Side-chain replacements in a minibinder against a RelE/ParE family toxin

The binder covered a largely nonpolar surface, formed by an edge strand and the two helices that follow it, on a bacterial RelE/ParE family toxin from a type II toxin-antitoxin system. All structures and outcomes described here were computed, and none was measured in an experiment.

Target sequence: MSYRIEWLRSAVRELNALPVPVAMRIGEAVGRLAEKPRPSGCKKLTGHKDLWRIRIGNYRVIYFIGDAIKLVRIEKVSDRKDAYR

Starting binder, 93 residues: MSLKKEYKKELKKLRKKYEKLSNEILDFAKENGVVSQRLVNALIEVGKTLSEIYYYLLKGGDDEEKLKKMIKKFKKKVKKFEKVLKEEKKKNQ

Predicted starting complex, target first:
């Protein structure tokens, strides 16, 4: 029942730009999506099919959920002030 | 707080190795589009060991045997990252 997690190149680049303790917290939270892709506090993004958001401190992780293929794809790691509404 | 000159030189060498791995994961992603969680975790583990060494030295740590063990741990995580990267490259052949 576990979801496979993959990262877009741009999301890895954003993660690499963060302080290591922050990157570690985000990596751990993302890892938990394999078992629970819609954890407490997640939000589905309006106007985007199958895009979701979780928050870790001052950061957001934007990810796609493909239930039929058991896939979570990490698409963006950004400060809360970034361009999403 | 200042670091001894020889410790600064060692940290710089370890940090350069970490940066090389960071570039390697991005190069892999450029060719393959995506990166597995396994490879991302392996890079994070290298970064964690580097941060532990940096913090220890920044706080005035000077136990040479402890430092050697910490550097050994960093090198072990580097080898793990390189192994995982090779395995991921084979999957895409």
């Amino acid at each position: 029942m576990s979801y496979r997690i993959e990262w877009l190149r741009s999301a890895v680049r954003e993660l690499n730009a963060l302080p290591v303790p922050v990157a570690m917290r985000i990596g751990e939270a993302v890892g938990r999506l394999a078992e629970k892709p819609r954890p407490s506090g997640c939000k589905k993004l309006t106007g985007h099919k199958d895009l979701w958001r979780i928050r870790i401190g001052n950061y957001r992780v934007i990810y796609f959920i493909g239930d039929a293929i058991k896939l979570v794809r990490i698409e963006k790691v950004s400060d809360r002030k970034d361009a999403y509404r | 707080m200042s670091l001894k000159k020889e410790y600064k030189k060692e940290l710089k060498k370890l940090r350069k190795k970490y940066e090389k791995l960071s570039n390697e994961i991005l190069d892999f992603a450029k060719e393959n589009g995506v990166v597995s969680q396994r490879l991302v975790n392996a890079l994070i583990e290298v970064g964690k060991t580097l941060s532990e060494i940096y913090y220890y030295l920044l706080k005035g740590g000077d136990d040479e045997e402890k430092l050697k063990k910490m550097i050994k741990k960093f090198k072990k995580k580097v080898k793990k990252f390189e192994k995982v990267l090779k395995e991921e490259k084979k999957k895409n052949q």

Below, three-letter names denote target residues, while binder residues are spelled out. The binder's first helix lay against Arg9, Val12 and Arg13, its short strand paired with the backbone of Trp7, and its second helix ran from Ile5 across Trp7 to Met24. Each mutant was built from and compared with the reference, the best design at that point.

The first mutant changed alanine 29 to phenylalanine, valine 40 to isoleucine and lysine 48 to arginine, and ranked far worse. Isoleucine added Val12 to the Trp7 contact, and arginine formed a salt bridge with Glu28. In the first helix, however, phenylalanine exchanged packing on Arg9 for a backbone hydrogen bond, while isoleucine 25 left Val12 and lysine 30 left Arg9. The added bulk may have shifted this helix.

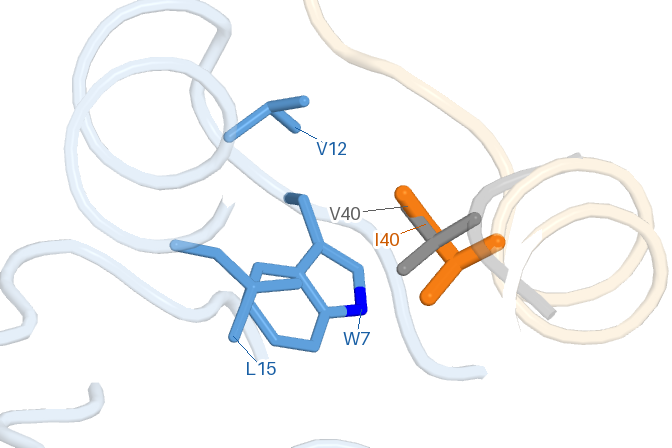
Valine 40 to isoleucine beside Trp7, Val12 and Leu15, with the old side chain gray, the new one orange and target residues blue. In every panel, a dashed line is a polar contact in that particular model; the discussion ignores those that don't recur across predictions.

Changing leucine 43 to valine, isoleucine 44 to threonine and lysine 48 to arginine was predicted to diminish binding greatly. Arginine stayed on Met24, but threonine lost that contact and only grazed Leu15 and Ala23. Valine lost leucine's faint contact with Asn16. The smaller side chains probably left this nonpolar patch poorly covered.

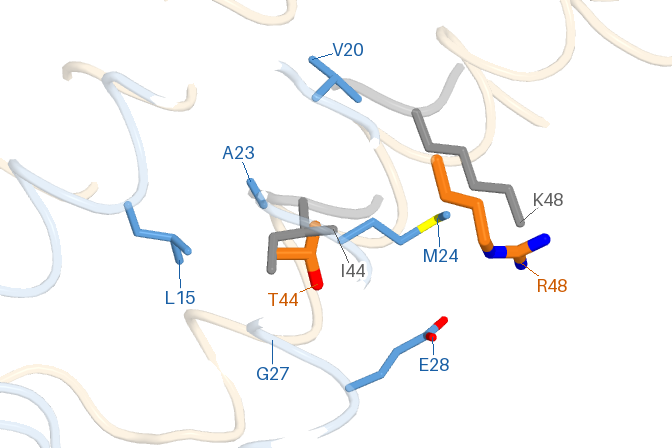
Isoleucine 44 to threonine and lysine 48 to arginine near Leu15, Ala23 and Met24.

A mutant with serine 22 to isoleucine and valine 40 to aspartate ranked far worse, and its position on the target could not be modelled reliably. Serine had only brushed Asn16, whereas valine had rested on Trp7. Burying a carboxylate against that ring was the likelier cost.

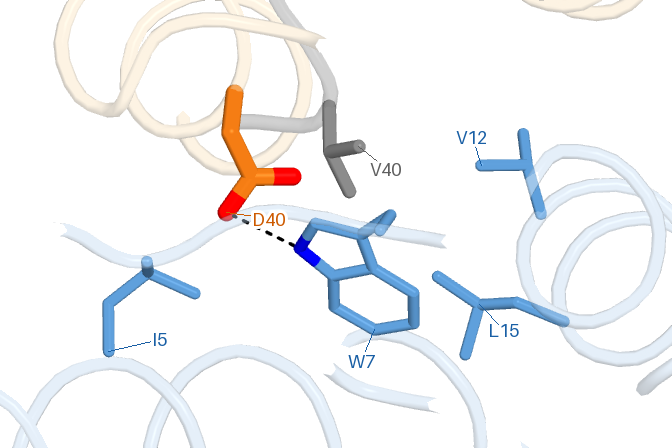
Valine 40 to aspartate among Ile5, Trp7, Val12 and Leu15.

Glutamine 37 to methionine, leucine 43 to phenylalanine and asparagine 92 to histidine together left the ranking about the same. Methionine kept the backbone hydrogen bond to Ile5 and traded glutamine's hydrogen bonds to Trp7 and Gly27 for packing against both and against Val30. Phenylalanine lay on Asn16, and position 92 remained outside the interface. Gains and losses may have cancelled, and the reference was retained.

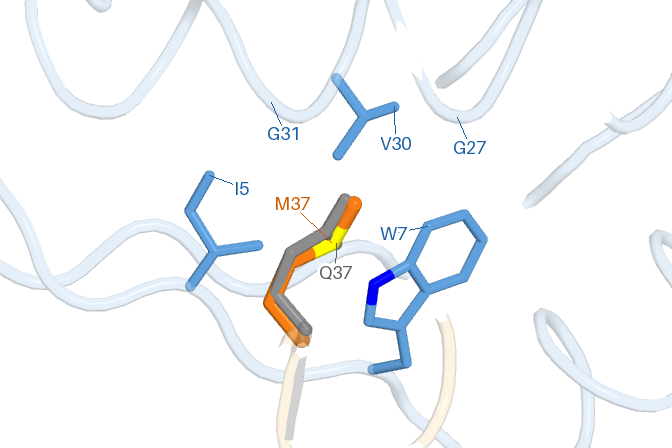
Glutamine 37 to methionine among Ile5, Trp7, Gly27 and Val30.

The combination of serine 22 to tyrosine, valine 35 to tyrosine and glutamine 37 to alanine was predicted to bind far worse, and no dependable complex emerged. Valine 35 and glutamine 37 had supplied the backbone hydrogen bonds to Trp7 and Ile5. Enlarging one side chain while truncating the other may have unseated this pairing.

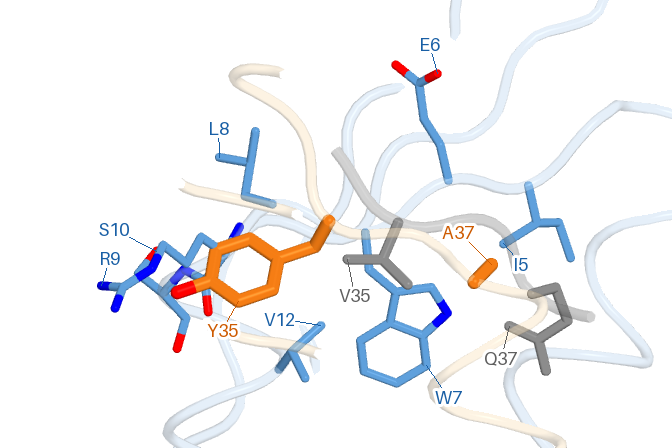
Valine 35 to tyrosine and glutamine 37 to alanine, laid onto the earlier design's pose near Ile5, Trp7 and Val12.

Replacing leucine 26 with lysine and valine 40 with isoleucine was predicted to impair binding severely. Leucine had spanned Arg9, Val12 and Arg13, but lysine retained only Arg13, and isoleucine 25 also left Val12. Position 40 gained Leu15 without rescuing the mutant. A positive charge between two arginines probably suited the site poorly.

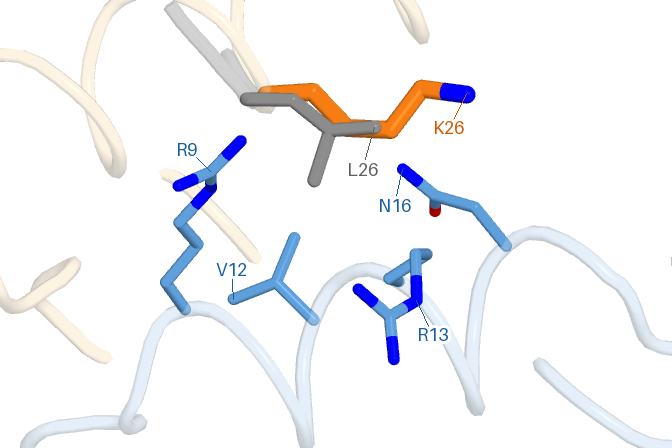
Leucine 26 to lysine near Arg9, Val12 and Arg13.

With glutamine 37 to tryptophan, isoleucine 44 to asparagine and glycine 47 to phenylalanine, the design ranked far worse and had no well-defined placement. Large rings now occupied the site beside Ile5 and Trp7 and the space near Val20, and a polar amide replaced the side chain that had covered Met24. Any of these could have been responsible.

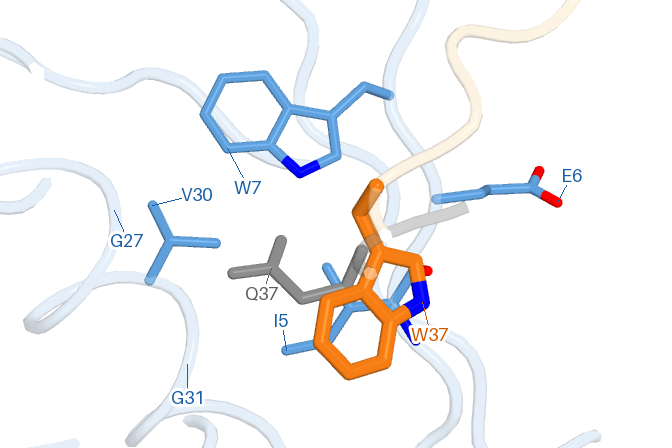
Glutamine 37 to tryptophan, laid onto the earlier design's pose near Ile5, Trp7, Gly27 and Val30.

Tyrosine 18 to histidine with glutamine 37 to methionine was predicted to boost binding, and this mutant became the reference. Histidine, like tyrosine, only grazed Val20. Methionine again packed against Ile5, Trp7, Gly27 and Val30, and serine 22 gained a backbone hydrogen bond to Asn16. A flexible nonpolar chain plausibly suited the hydrophobic site at position 37. Since methionine had given no net gain with its earlier partners, however, the credit could not be assigned to it alone.

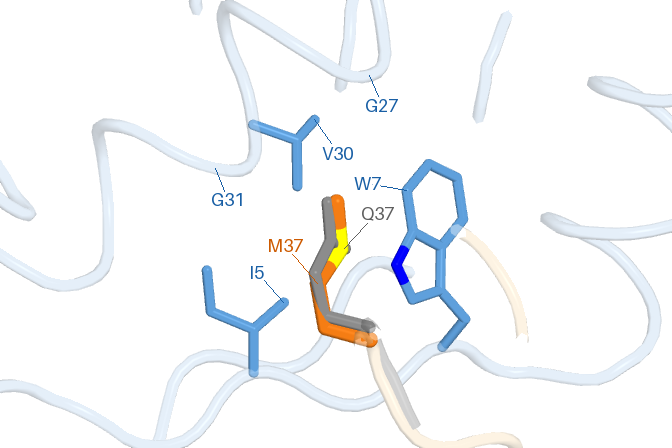
Glutamine 37 to methionine beside Ile5, Trp7, Gly27, Val30 and Gly31.

The next mutant, valine 40 to leucine with glycine 47 to glutamine, ranked far worse. Leucine reached Leu15 as well as Trp7, and glutamine made only marginal contact with Asn16 and Val20. Isoleucine 44 lost Met24, and serine 22 lost its hydrogen bond. The larger side chains may have propped the second helix away from the target.

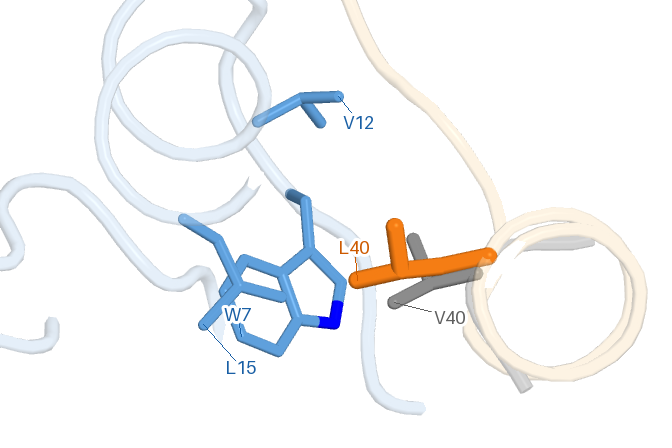
Valine 40 to leucine near Trp7, Val12 and Leu15.

Leucine 26 to valine with lysine 48 to isoleucine was predicted to diminish binding sharply. Isoleucine preserved the Met24 contact, but valine touched only Arg13, giving up Arg9 and Val12. Lysine had lost the same contacts, suggesting that position 26 needed both the reach and the nonpolar character of leucine.

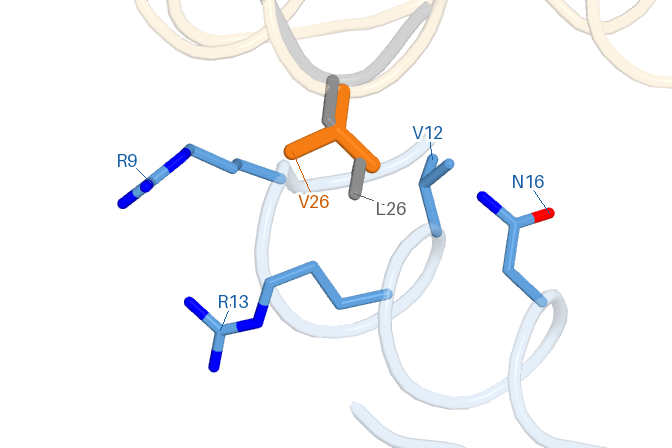
Leucine 26 to valine beside Arg9, Val12 and Arg13.

Changing glycine 33 to isoleucine and glycine 47 to tryptophan gave a mutant predicted to bind worse. Tryptophan spread over Leu15, Asn16, Val20, Ala23 and Met24, where glycine had hardly made contact, and loop position 33 formed a backbone hydrogen bond with Arg9. Leucine 26, however, moved from Arg9 and Val12 toward Asn16. That displacement apparently outweighed the new packing.

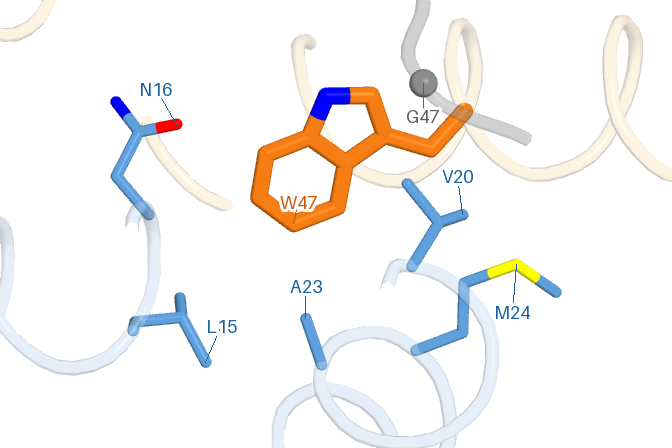
Glycine 47 to tryptophan with Leu15, Asn16, Val20, Ala23 and Met24.

Serine 22 to leucine with valine 34 to tyrosine ranked far worse. Leucine packed on Asn16 in place of the backbone hydrogen bond, tyrosine lay against Glu6 as valine had, and lysine 30 lost Arg9. These modest changes did not readily explain so large a drop.

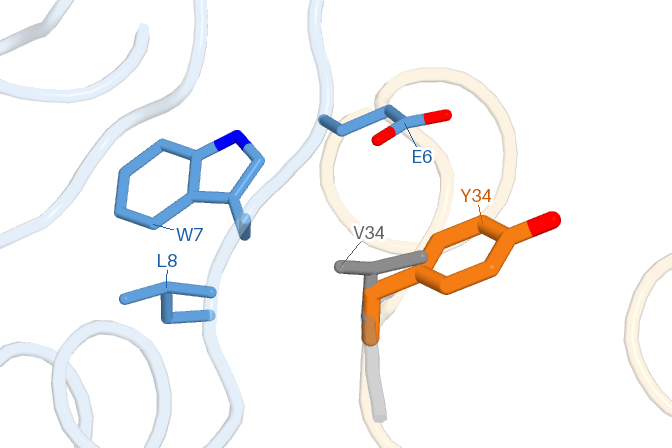
Valine 34 to tyrosine beside Glu6, Trp7 and Leu8.

Alanine 29 to isoleucine, valine 34 to isoleucine and serine 51 to glycine were together predicted to impair binding greatly, leaving the binder's placement uncertain. The original residues had contacted Arg9, Glu6 and Val20, respectively. A branched side chain may have crowded Arg9, and glycine may have loosened the second helix.

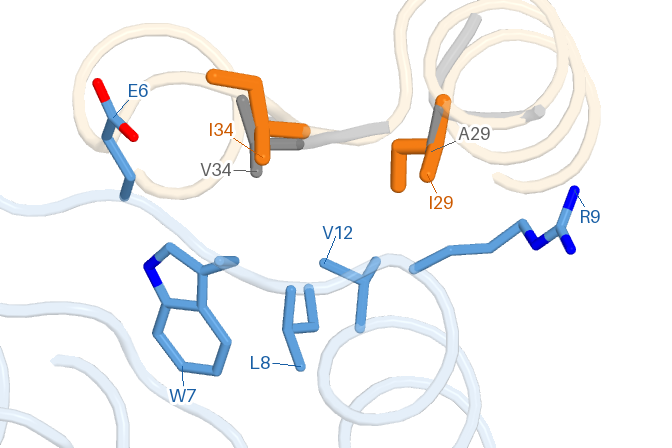
Alanine 29 to isoleucine and valine 34 to isoleucine near Glu6, Trp7 and Arg9.

The mutant carrying valine 40 to arginine and leucine 43 to phenylalanine also ranked far worse, with no reliable complex. Phenylalanine, near Asn16, had been tolerated in an earlier combination, so the more likely cause was a long, charged side chain in the nonpolar space against Trp7.

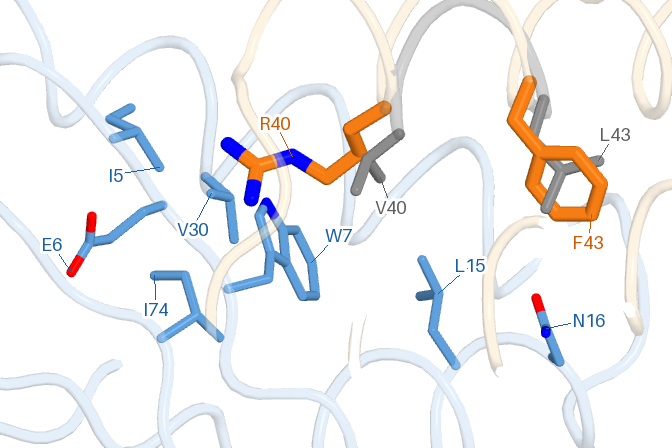
Valine 40 to arginine and leucine 43 to phenylalanine, laid onto the earlier design's pose near Trp7, Leu15 and Asn16.

Isoleucine 25 to alanine with leucine 43 to alanine was predicted to bind far worse. Isoleucine had packed on Val12 and leucine had brushed Asn16, but neither alanine held a contact. Leucine 26 also lost Val12, which pointed to a broader loss of nonpolar packing around that residue.

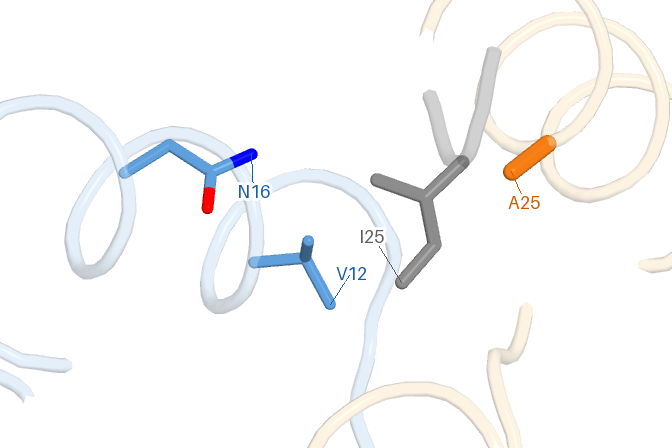
Isoleucine 25 to alanine near Val12 and Asn16.

Alanine 29 to glycine, isoleucine 44 to leucine and serine 51 to tyrosine were jointly predicted to improve binding, and all three passed into the new reference. Leucine kept Met24 while exchanging Leu15 for Ala23, and tyrosine extended serine's Val20 contact to Pro21. Glycine only grazed Arg9, and serine 22 lost its hydrogen bond to Asn16. Better coverage of the nonpolar start of the target's second helix was a plausible cause, though no replacement was tested alone.

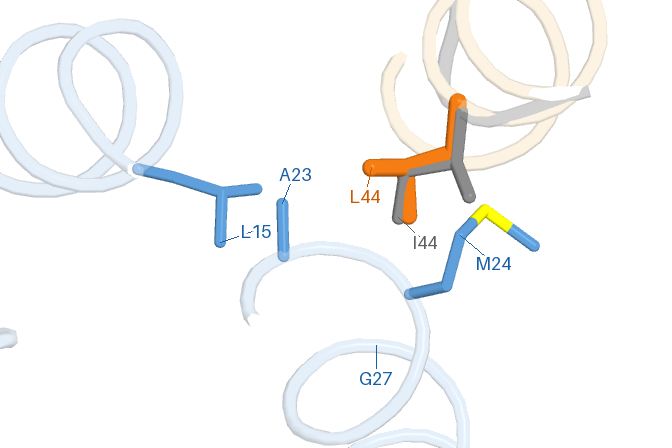
Isoleucine 44 to leucine among Leu15, Ala23, Met24 and Gly27.

Leucine 44 to tyrosine with glutamate 45 to glutamine ranked worse. Tyrosine kept Ala23 but lost Met24, and position 45 made no lasting contact in either form. The rigid ring probably fitted this site less well than an aliphatic side chain.

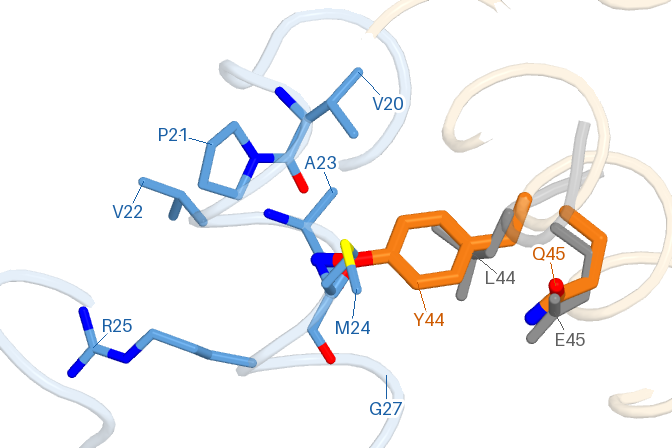
Leucine 44 to tyrosine and glutamate 45 to glutamine near Ala23 and Met24.

Lysine 30 to aspartate, valine 35 to tyrosine and glycine 47 to valine were predicted to diminish binding greatly. Despite its opposite charge, aspartate made only faint contact with Arg9, on which lysine had packed. Tyrosine kept the backbone pairing with Trp7 and touched Arg9 and Val12, while the new valine met Val20. Isoleucine 25 and leucine 26 both lost Val12, and methionine 37 lost Gly27, suggesting that the added bulk displaced existing contacts.

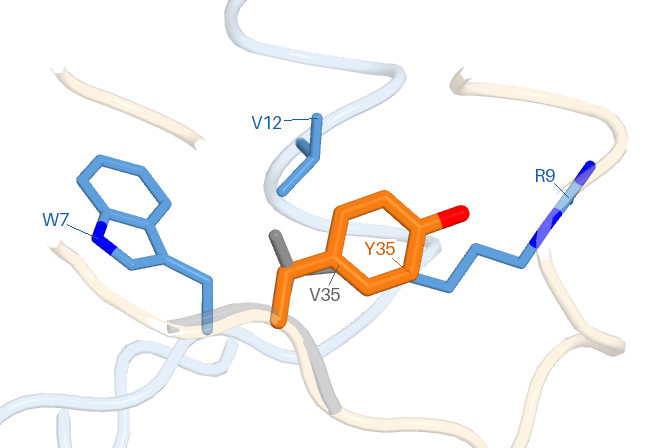
Valine 35 to tyrosine beside Trp7, Arg9 and Val12.

The best design overall carried tyrosine 18 to histidine, alanine 29 to glycine, glutamine 37 to methionine, isoleucine 44 to leucine and serine 51 to tyrosine. It ranked far better than the starting binder, and its interface was predicted with confidence.

Final binder: MSLKKEYKKELKKLRKKHEKLSNEILDFGKENGVVSMRLVNALLEVGKTLYEIYYYLLKGGDDEEKLKKMIKKFKKKVKKFEKVLKEEKKKNQ

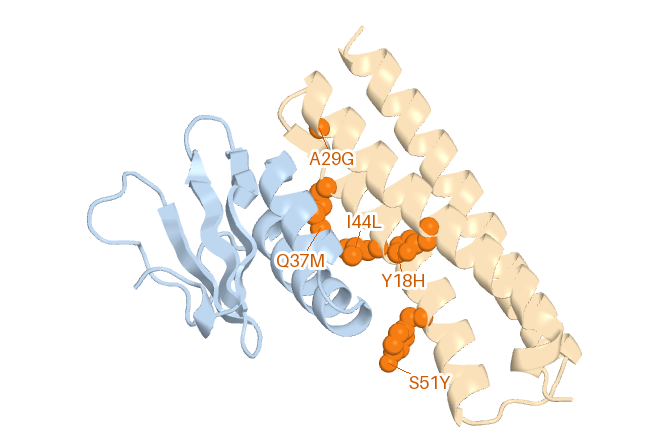
The final complex, with the target pale blue, the binder pale orange and side chains that differ from the start as orange spheres.

Although replacements were always tested in groups, the predictions favored a consistent, mostly aliphatic interface. Isoleucine 25 and leucine 26 covered Val12, with leucine also reaching Arg9 and Arg13 and lysine 30 resting on Arg9. Valines 34 and 35 lay along the target's strand, where positions 35 and 37 made backbone hydrogen bonds to Trp7 and Ile5. The preferred second helix offered flexible methionine at 37, compact valine at 40 against Trp7, leucine at 44 and lysine at 48 against Met24, and tyrosine at 51 over Val20 and Pro21. The predictions disfavored mutants with charge at 26 or 40, shorter side chains at 25 or 26, polar or aromatic residues at 44, or added bulk at 22, 29, 33 to 35, 40 or 47. New contacts generally failed to help when packing on Val12 or Met24 was lost.